# Variants of a minibinder against a DUF6884 domain-containing protein

The target was a DUF6884 domain-containing protein from Actinomycetes.

Target sequence: MTTPTAGRMTATARPVASTGGLVVIGCSRRKRAGTTPVAALELYQGWCFPQLRERIAGRPEYRSRTLILSARHGLLGADDQITPYHQVLTPERALSQRDIVRTALVGHLKRSAAREVLLLLEPLYFEMLGLPPLPVVHLVSDPVTHWPQVTRVLDGWGWTA

Starting binder sequence: MSILRRGDRGDVTLRDRDGNEHTFPEIRIDSVSERDGVQELELSLDPEETEELLEFLSRSNFSGLSIIIRQAERRRR

Predicted starting complex, target first:
Amino acid sequence: MTTPTAGRMTATARPVASTGGLVVIGCSRRKRAGTTPVAALELYQGWCFPQLRERIAGRPEYRSRTLILSARHGLLGADDQITPYHQVLTPERALSQRDIVRTALVGHLKRSAAREVLLLLEPLYFEMLGLPPLPVVHLVSDPVTHWPQVTRVLDGWGWTA
Amino acid sequence: MSILRRGDRGDVTLRDRDGNEHTFPEIRIDSVSERDGVQELELSLDPEETEELLEFLSRSNFSGLSIIIRQAERRRR
Repeated sequence: MTTPTAGRMTATARPVASTGGLVVIGCSRRKRAGTTPVAALELYQGWCFPQLRERIAGRPEYRSRTLILSARHGLLGADDQITPYHQVLTPERALSQRDIVRTALVGHLKRSAAREVLLLLEPLYFEMLGLPPLPVVHLVSDPVTHWPQVTRVLDGWGWTA
Repeated sequence: MSILRRGDRGDVTLRDRDGNEHTFPEIRIDSVSERDGVQELELSLDPEETEELLEFLSRSNFSGLSIIIRQAERRRR
């Protein structure tokens, strides 16, 4: 890498506009055992969480752009501290939580300046999330089986393993 | 049954594994492809069409579908 002449060296004034978007992943039934709070990204053990952790857990900048949609807690940041719980998502609950979830999503969008979102959601969770107010929405219907499609989105954002 | 045309408007029908079906009339189809057994669709939808799609997906059972939604501002002209 070639650095410009020394007198120009400044931290980027607008760095956070990282290339890429936000990930929203729906929670899984299987959770870590224990009673001690852990990061939300670490709590869920099923579905595509192992693949997602492998890709992003070591990078704080990716974790800060990763949200988890919880049947109990609504929309969580990947690093929010939670404990195991049992909560079934029903159509009624999905609708009743939608306003709270949408308000949280808008807050995250404002902080991240993201223009794209990648949704890794089981069907009913789309109802709870509602319409993401972003120019680009990526959907992958079966991310466990079709993980390469997920990685193509993340690669396009410059998110490396 | 679906009609897929790049860059033109057309009806897009999505049909899941259980036979649930929804047709979006006269939407813009930006691209259609298949990779690794996954059908990839890029669609330009206004907010109302996007909400309709998400509602359909919330009650459907898909495997091998990837969708990129370019959310257009509501079109009035």

Effects on binding were assessed from modelled complexes, so both structures and outcomes were computed rather than measured.

## 1. D36L, F62H and L65V

Together, the binder changes D36L, F62H and L65V were predicted to reduce affinity sharply. In the parent sequence, loop residue D36 lay at the edge of target Q149 and R152, loop residue F62 grazed target S141 and D142, and the backbone of L65, in strand 6, hydrogen-bonded to target S141. The candidate could not be placed reliably on the target, and the loss could not be assigned to any single change.

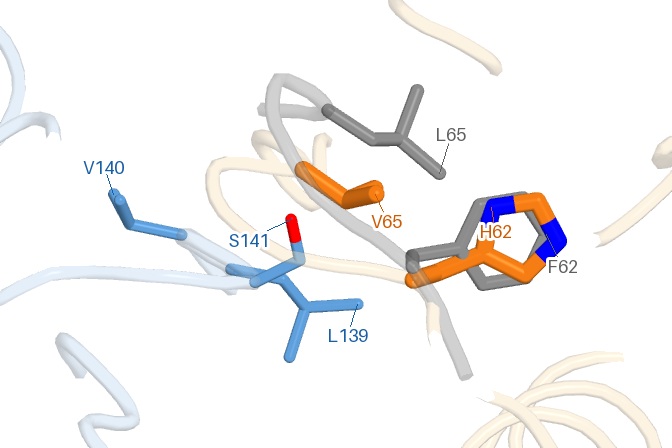
L65V and F62H overlaid on the parent pose near target L139, V140 and S141, with old side chains gray, new ones orange and target residues blue. Each close-up shows one of several predicted models, with close polar atoms joined by dashes; a bond that most other predictions lack is treated as absent in the text.

## 2. Q71F

Against the parent sequence, predicted binding with Q71F was far weaker. Binder Q71, in strand 6, had rested against target L131 and P135, paired with the P135 backbone and hydrogen-bonded to the backbone of target P132 and L134. A phenyl ring cannot replace the hydrogen bonds of a side-chain amide, which may explain why no dependable binding mode emerged.

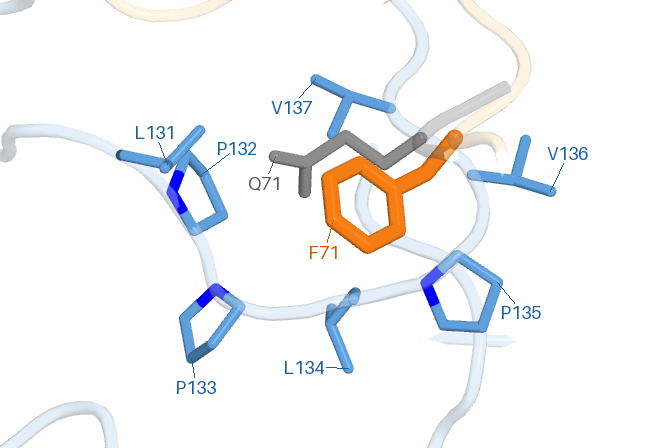
Q71F overlaid on the parent pose, beside target residues L131 through V137.

## 3. D36A, I67L and I69Y

In the candidate carrying D36A, I67L and I69Y, the modelled interaction was greatly weakened. Binder D36 had been peripheral, whereas I67 and I69 of strand 6 had engaged target L139 and V137, respectively, through backbone pairing and packing. The new complex was too uncertain to interpret. A bulky tyrosine may have crowded the paired strands, although its effect was not isolated.

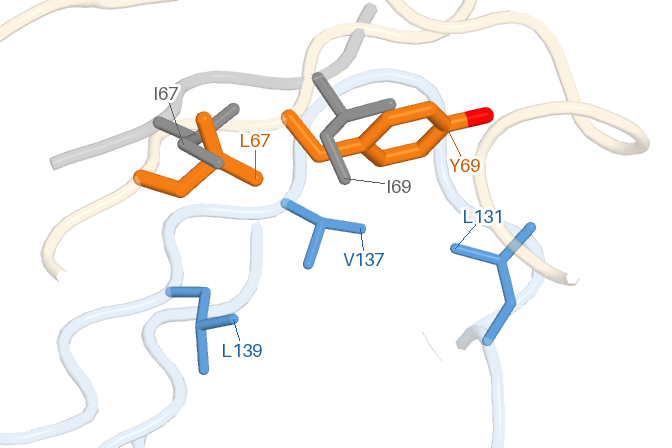
I69Y and I67L with target L131, V137 and L139.

## 4. I69K

Following I69K, the target was expected to be bound far less well than by the parent sequence. The binder's isoleucine had paired with and leaned against target V137, and the lysine variant had no well-defined placement. The likely cost was putting a charged group against a nonpolar part of the target strand.

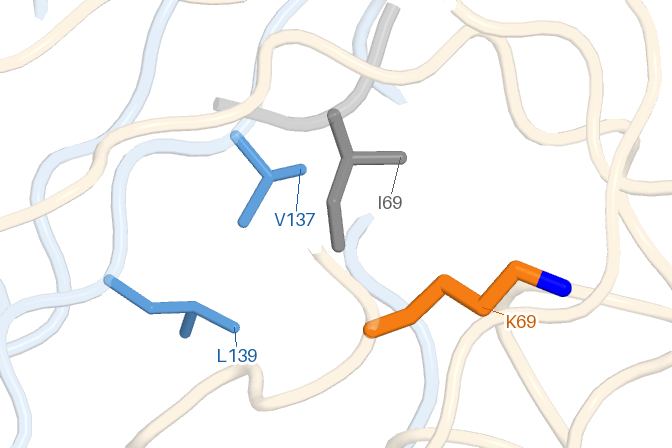
I69K overlaid on the parent pose, near target V137 and L139.

## 5. L57D, I67V and Q71L

For L57D, I67V and Q71L combined, the computed result was a large loss of binding. Binder L57, in helix 1, had lightly contacted target P123, F126 and L139, while I67 lay against target L139 and Q71 bonded to the target's loop backbone. No trustworthy complex was obtained. A charge near hydrophobic residues, a smaller side chain at 67 and the missing amide could each have contributed.

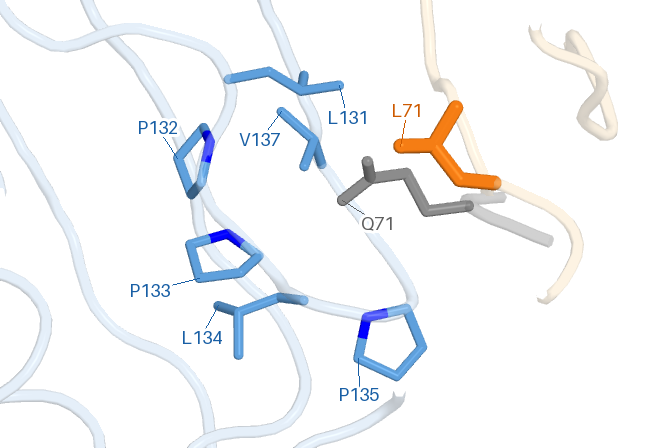
Q71L with target L131 through P135 and V137.

## 6. D36G

The binder was changed by D36G alone, and predicted binding declined. D36 had only brushed target Q149 and R152, so its contacts did not readily explain why the candidate's placement became uncertain. Glycine may have loosened the binder loop or removed a longer-range attraction to target R152. Like the preceding changes, it was not retained.

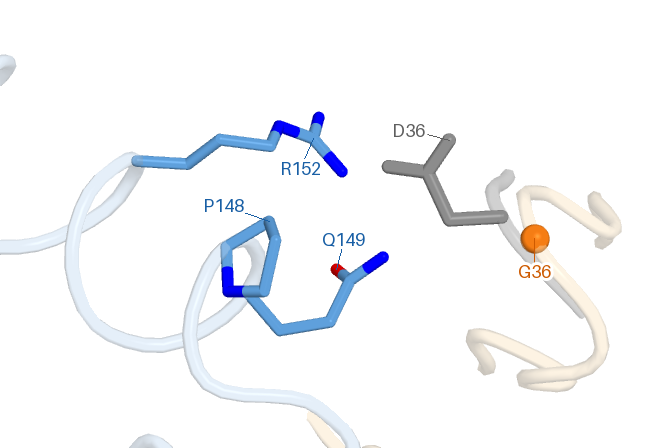
D36G with target P148, Q149 and R152.

## 7. S33R

S33R was predicted to be a strongly affinity-enhancing change, and this candidate became the parent sequence. Neither serine nor arginine at this strand 4 position made persistent contact with the target. Elsewhere, binder L57 replaced L54 against target L139, and the binder's G64 backbone lost its hydrogen bond to target S141. These shifts suggested an indirect effect but did not account for its size.

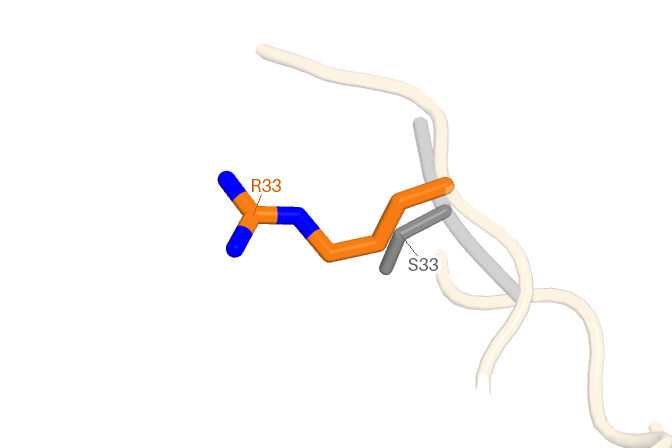
S33R, with no target residue close enough to be drawn.

## 8. T50I

Compared with the new parent sequence, T50I gave far weaker predicted binding. Binder T50, in helix 1, had sat against target L131, and the variant could not be positioned with confidence. Isoleucine would ordinarily suit a leucine neighbour, so the difficulty may have lain in fitting a larger side chain that remained branched near the backbone.

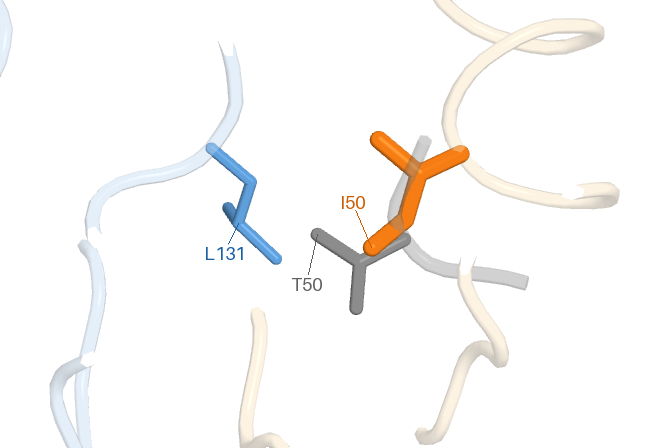
T50I beside target L131.

## 9. S58Y

In the S58Y candidate, the predicted interaction was weakened. Binder S58, in helix 1, had touched target E127, whereas tyrosine reached target L121, E122, P123, F126 and L139. However, binder L57 lost its packing against target F126 and L139, and binder S63 lost its hydrogen bond to target D142. The ring appeared to make its contacts at the expense of more useful ones.

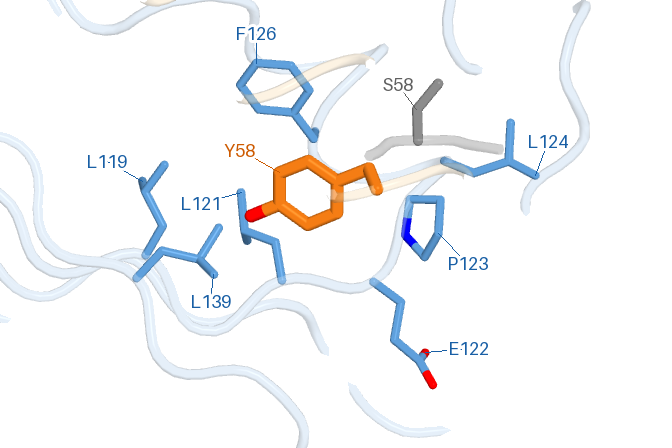
S58Y among target residues including L121, E122, P123, F126 and L139.

## 10. D30L

After D30L, the target was expected to be bound better than by the parent sequence, and the change was carried forward with S33R. Binder position 30, in strand 4, had no lasting target contact before or after, so contacts did not explain the gain. Leucine generally suits a strand better than aspartate and may have supported the binder's fold.

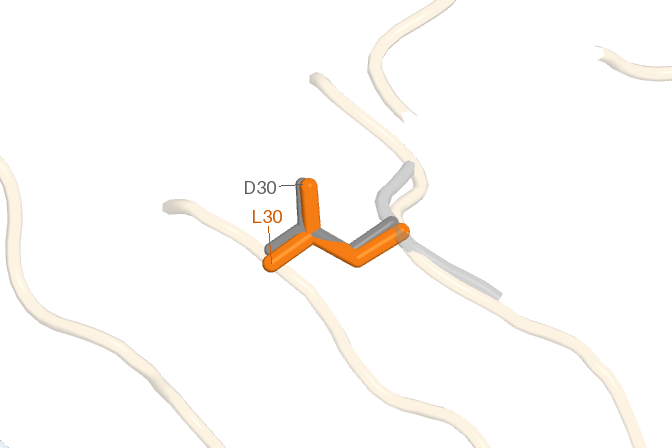
D30L, with no target residue near enough to be shown.

## 11. R35Y, E55R and S66Y

For R35Y, E55R and S66Y together, the computed result was a gain in binding, and all three entered the parent sequence. In strand 4, binder R35 had made a backbone hydrogen bond to target Q149 but lay near the like-charged target R152. Y35 hydrogen-bonded to and rested against Q149 without that repulsion, although binder V38 lost contact with Q149. In helix 1, E55 had lacked a stable partner, and R55 only skimmed target E127.

In strand 6, binder S66 had hydrogen-bonded to the backbone of target L139. Y66 instead bonded to target H138 and lay across H138, V140, Q149 and V153. Broader packing and reduced repulsion were plausible contributors, but no change was tested alone.

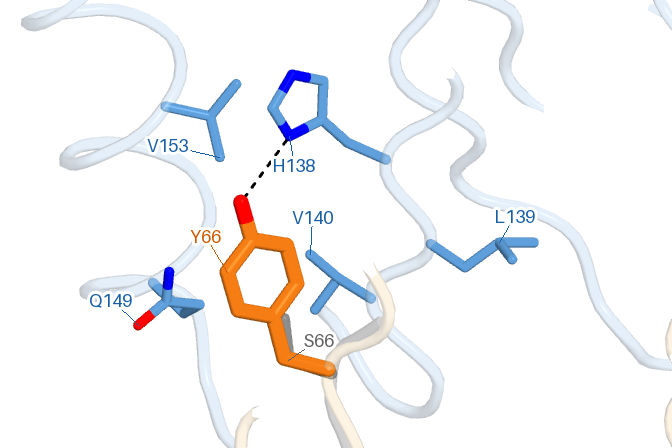
S66Y with target H138, L139, V140, Q149 and V153.

## 12. T50M

The change T50M left predicted binding about the same and was not kept. Methionine preserved the binder helix's contact with target L131 and also reached target V137. Its flexible, unbranched chain may have fitted where isoleucine did not, although the two were tested in different parent sequences.

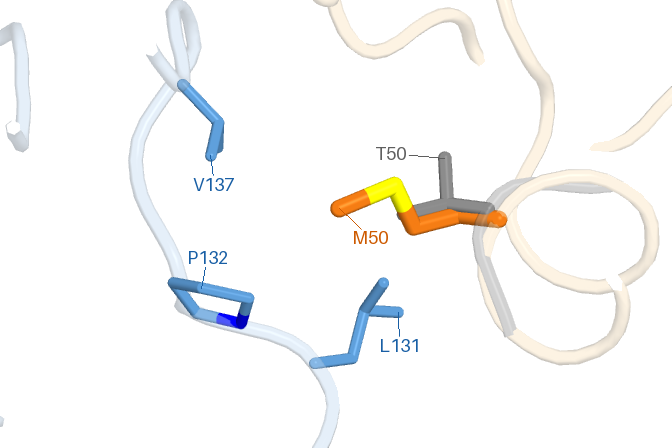
T50M with target L131, P132 and V137.

## 13. I67L

I67L was predicted to be roughly affinity-neutral and was not adopted. Leucine maintained both backbone pairing and packing with target L139. Binder L54 exchanged target F126 for L131, binder S63 lost its hydrogen bond to target H146, and binder I69 no longer pressed against target V137. This tolerance suggested that D36A or I69Y mattered more in candidate 3, though the parent sequence had since changed.

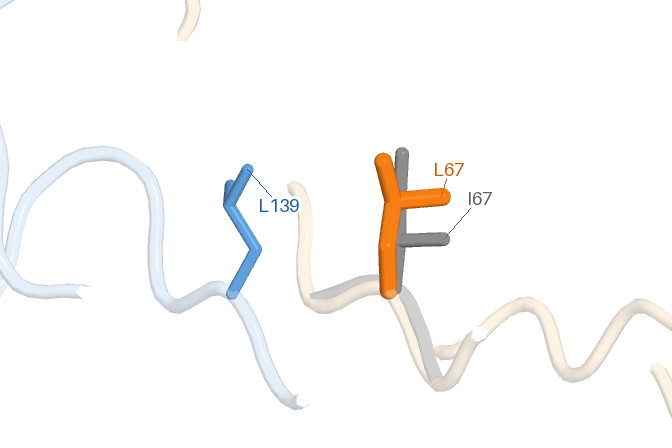
I67L beside target L139.

## 14. F62S

F62S and the parent sequence were about equivalent in predicted binding, so F62 stayed. Either residue in this binder loop made only marginal contact with target S141 and D142, suggesting that the ring contributed little. A salt bridge appeared between binder R17 and target D142 without evident net benefit.

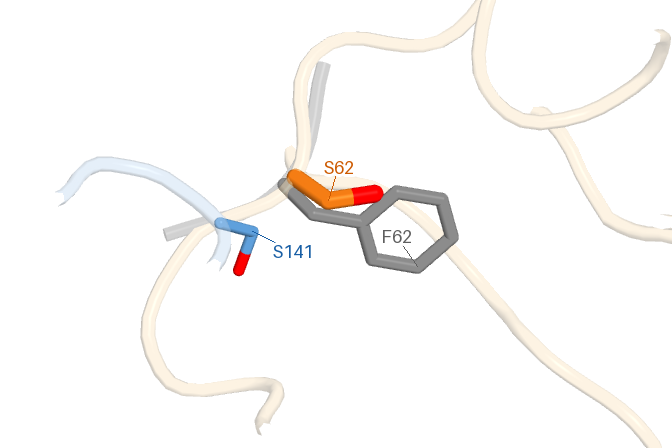
F62S near target S141.

## 15. L65M

In the L65M candidate, the modelled interaction was preserved, and the parent sequence was kept. Binder M65 made the same hydrogen bonds to target S141 as L65. These came from the binder's backbone, which probably explained why a similarly sized nonpolar side chain made little difference.

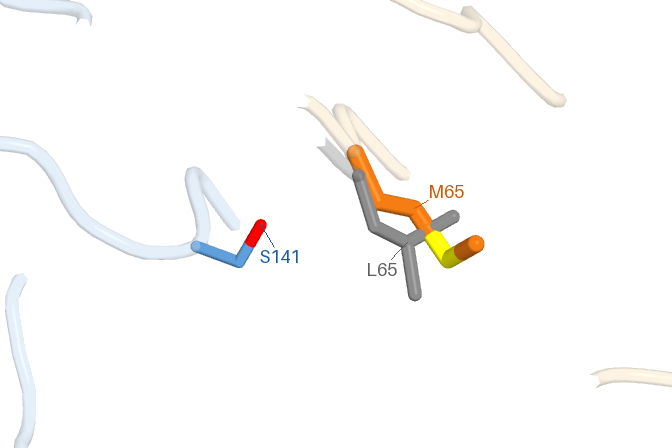
L65M beside target S141.

## 16. L57M

Following L57M, the target was expected to be bound about as well as by the parent sequence, and the change was not retained. Both side chains extended from binder helix 1 onto target F126 and L139, consistent with a hydrophobic patch that accepted either shape.

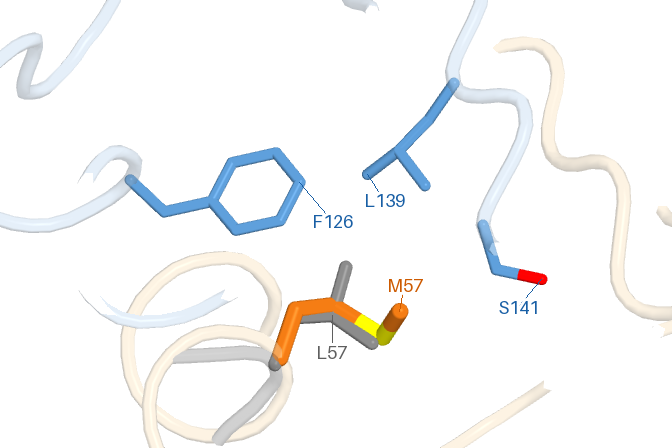
L57M with target F126, L139 and S141.

## Final design and target preferences

The best design was candidate 11, which carried D30L, S33R, R35Y, E55R and S66Y. It was predicted to bind far better than the starting binder, and its interface was modelled with confidence.

Final binder sequence: MSILRRGDRGDVTLRDRDGNEHTFPEIRILSVREYDGVQELELSLDPEETEELLRFLSRSNFSGLYIIIRQAERRRR

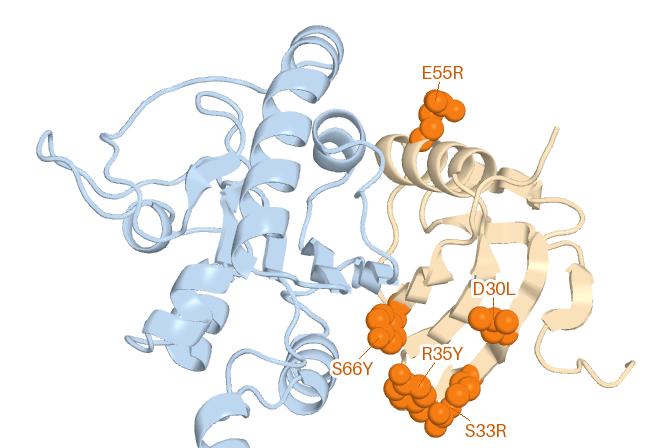
The whole final complex, with the target pale blue, the binder pale orange and side chains that differ from the start shown as orange spheres.

The predictions favored a binder strand paired along the target's backbone, with binder L65, I67, I69 and Q71 bonded to target S141, L139, V137 and P135, respectively. Suitable side chains were leucine or methionine at 65, isoleucine or leucine at 67, isoleucine at 69, and glutamine at 71, whose amide reached the target's loop backbone. Binder helix 1 covered the neighbouring nonpolar surface, with threonine or methionine at 50 against target L131, and L54 and leucine or methionine at 57 against target F126 and L139. Small, polar S58 hydrogen-bonded to target E127.

Around this core, binder D36 and E51 formed salt bridges with target R152 and R98, respectively, and binder S63 bonded to target D142 and H146. Tyrosines at binder positions 35 and 66, offering both packing and hydrogen bonds, were favored as a set with R55. Binder R33 and L30 were also favored despite lacking stable target contacts.

The predictions argued against lysine at binder position 69, phenylalanine at 71, isoleucine at 50, tyrosine at 58 and glycine at 36. Overall, they favored preserving the strand pairing and the fit of the helix over adding bulk at helix positions that already met the target.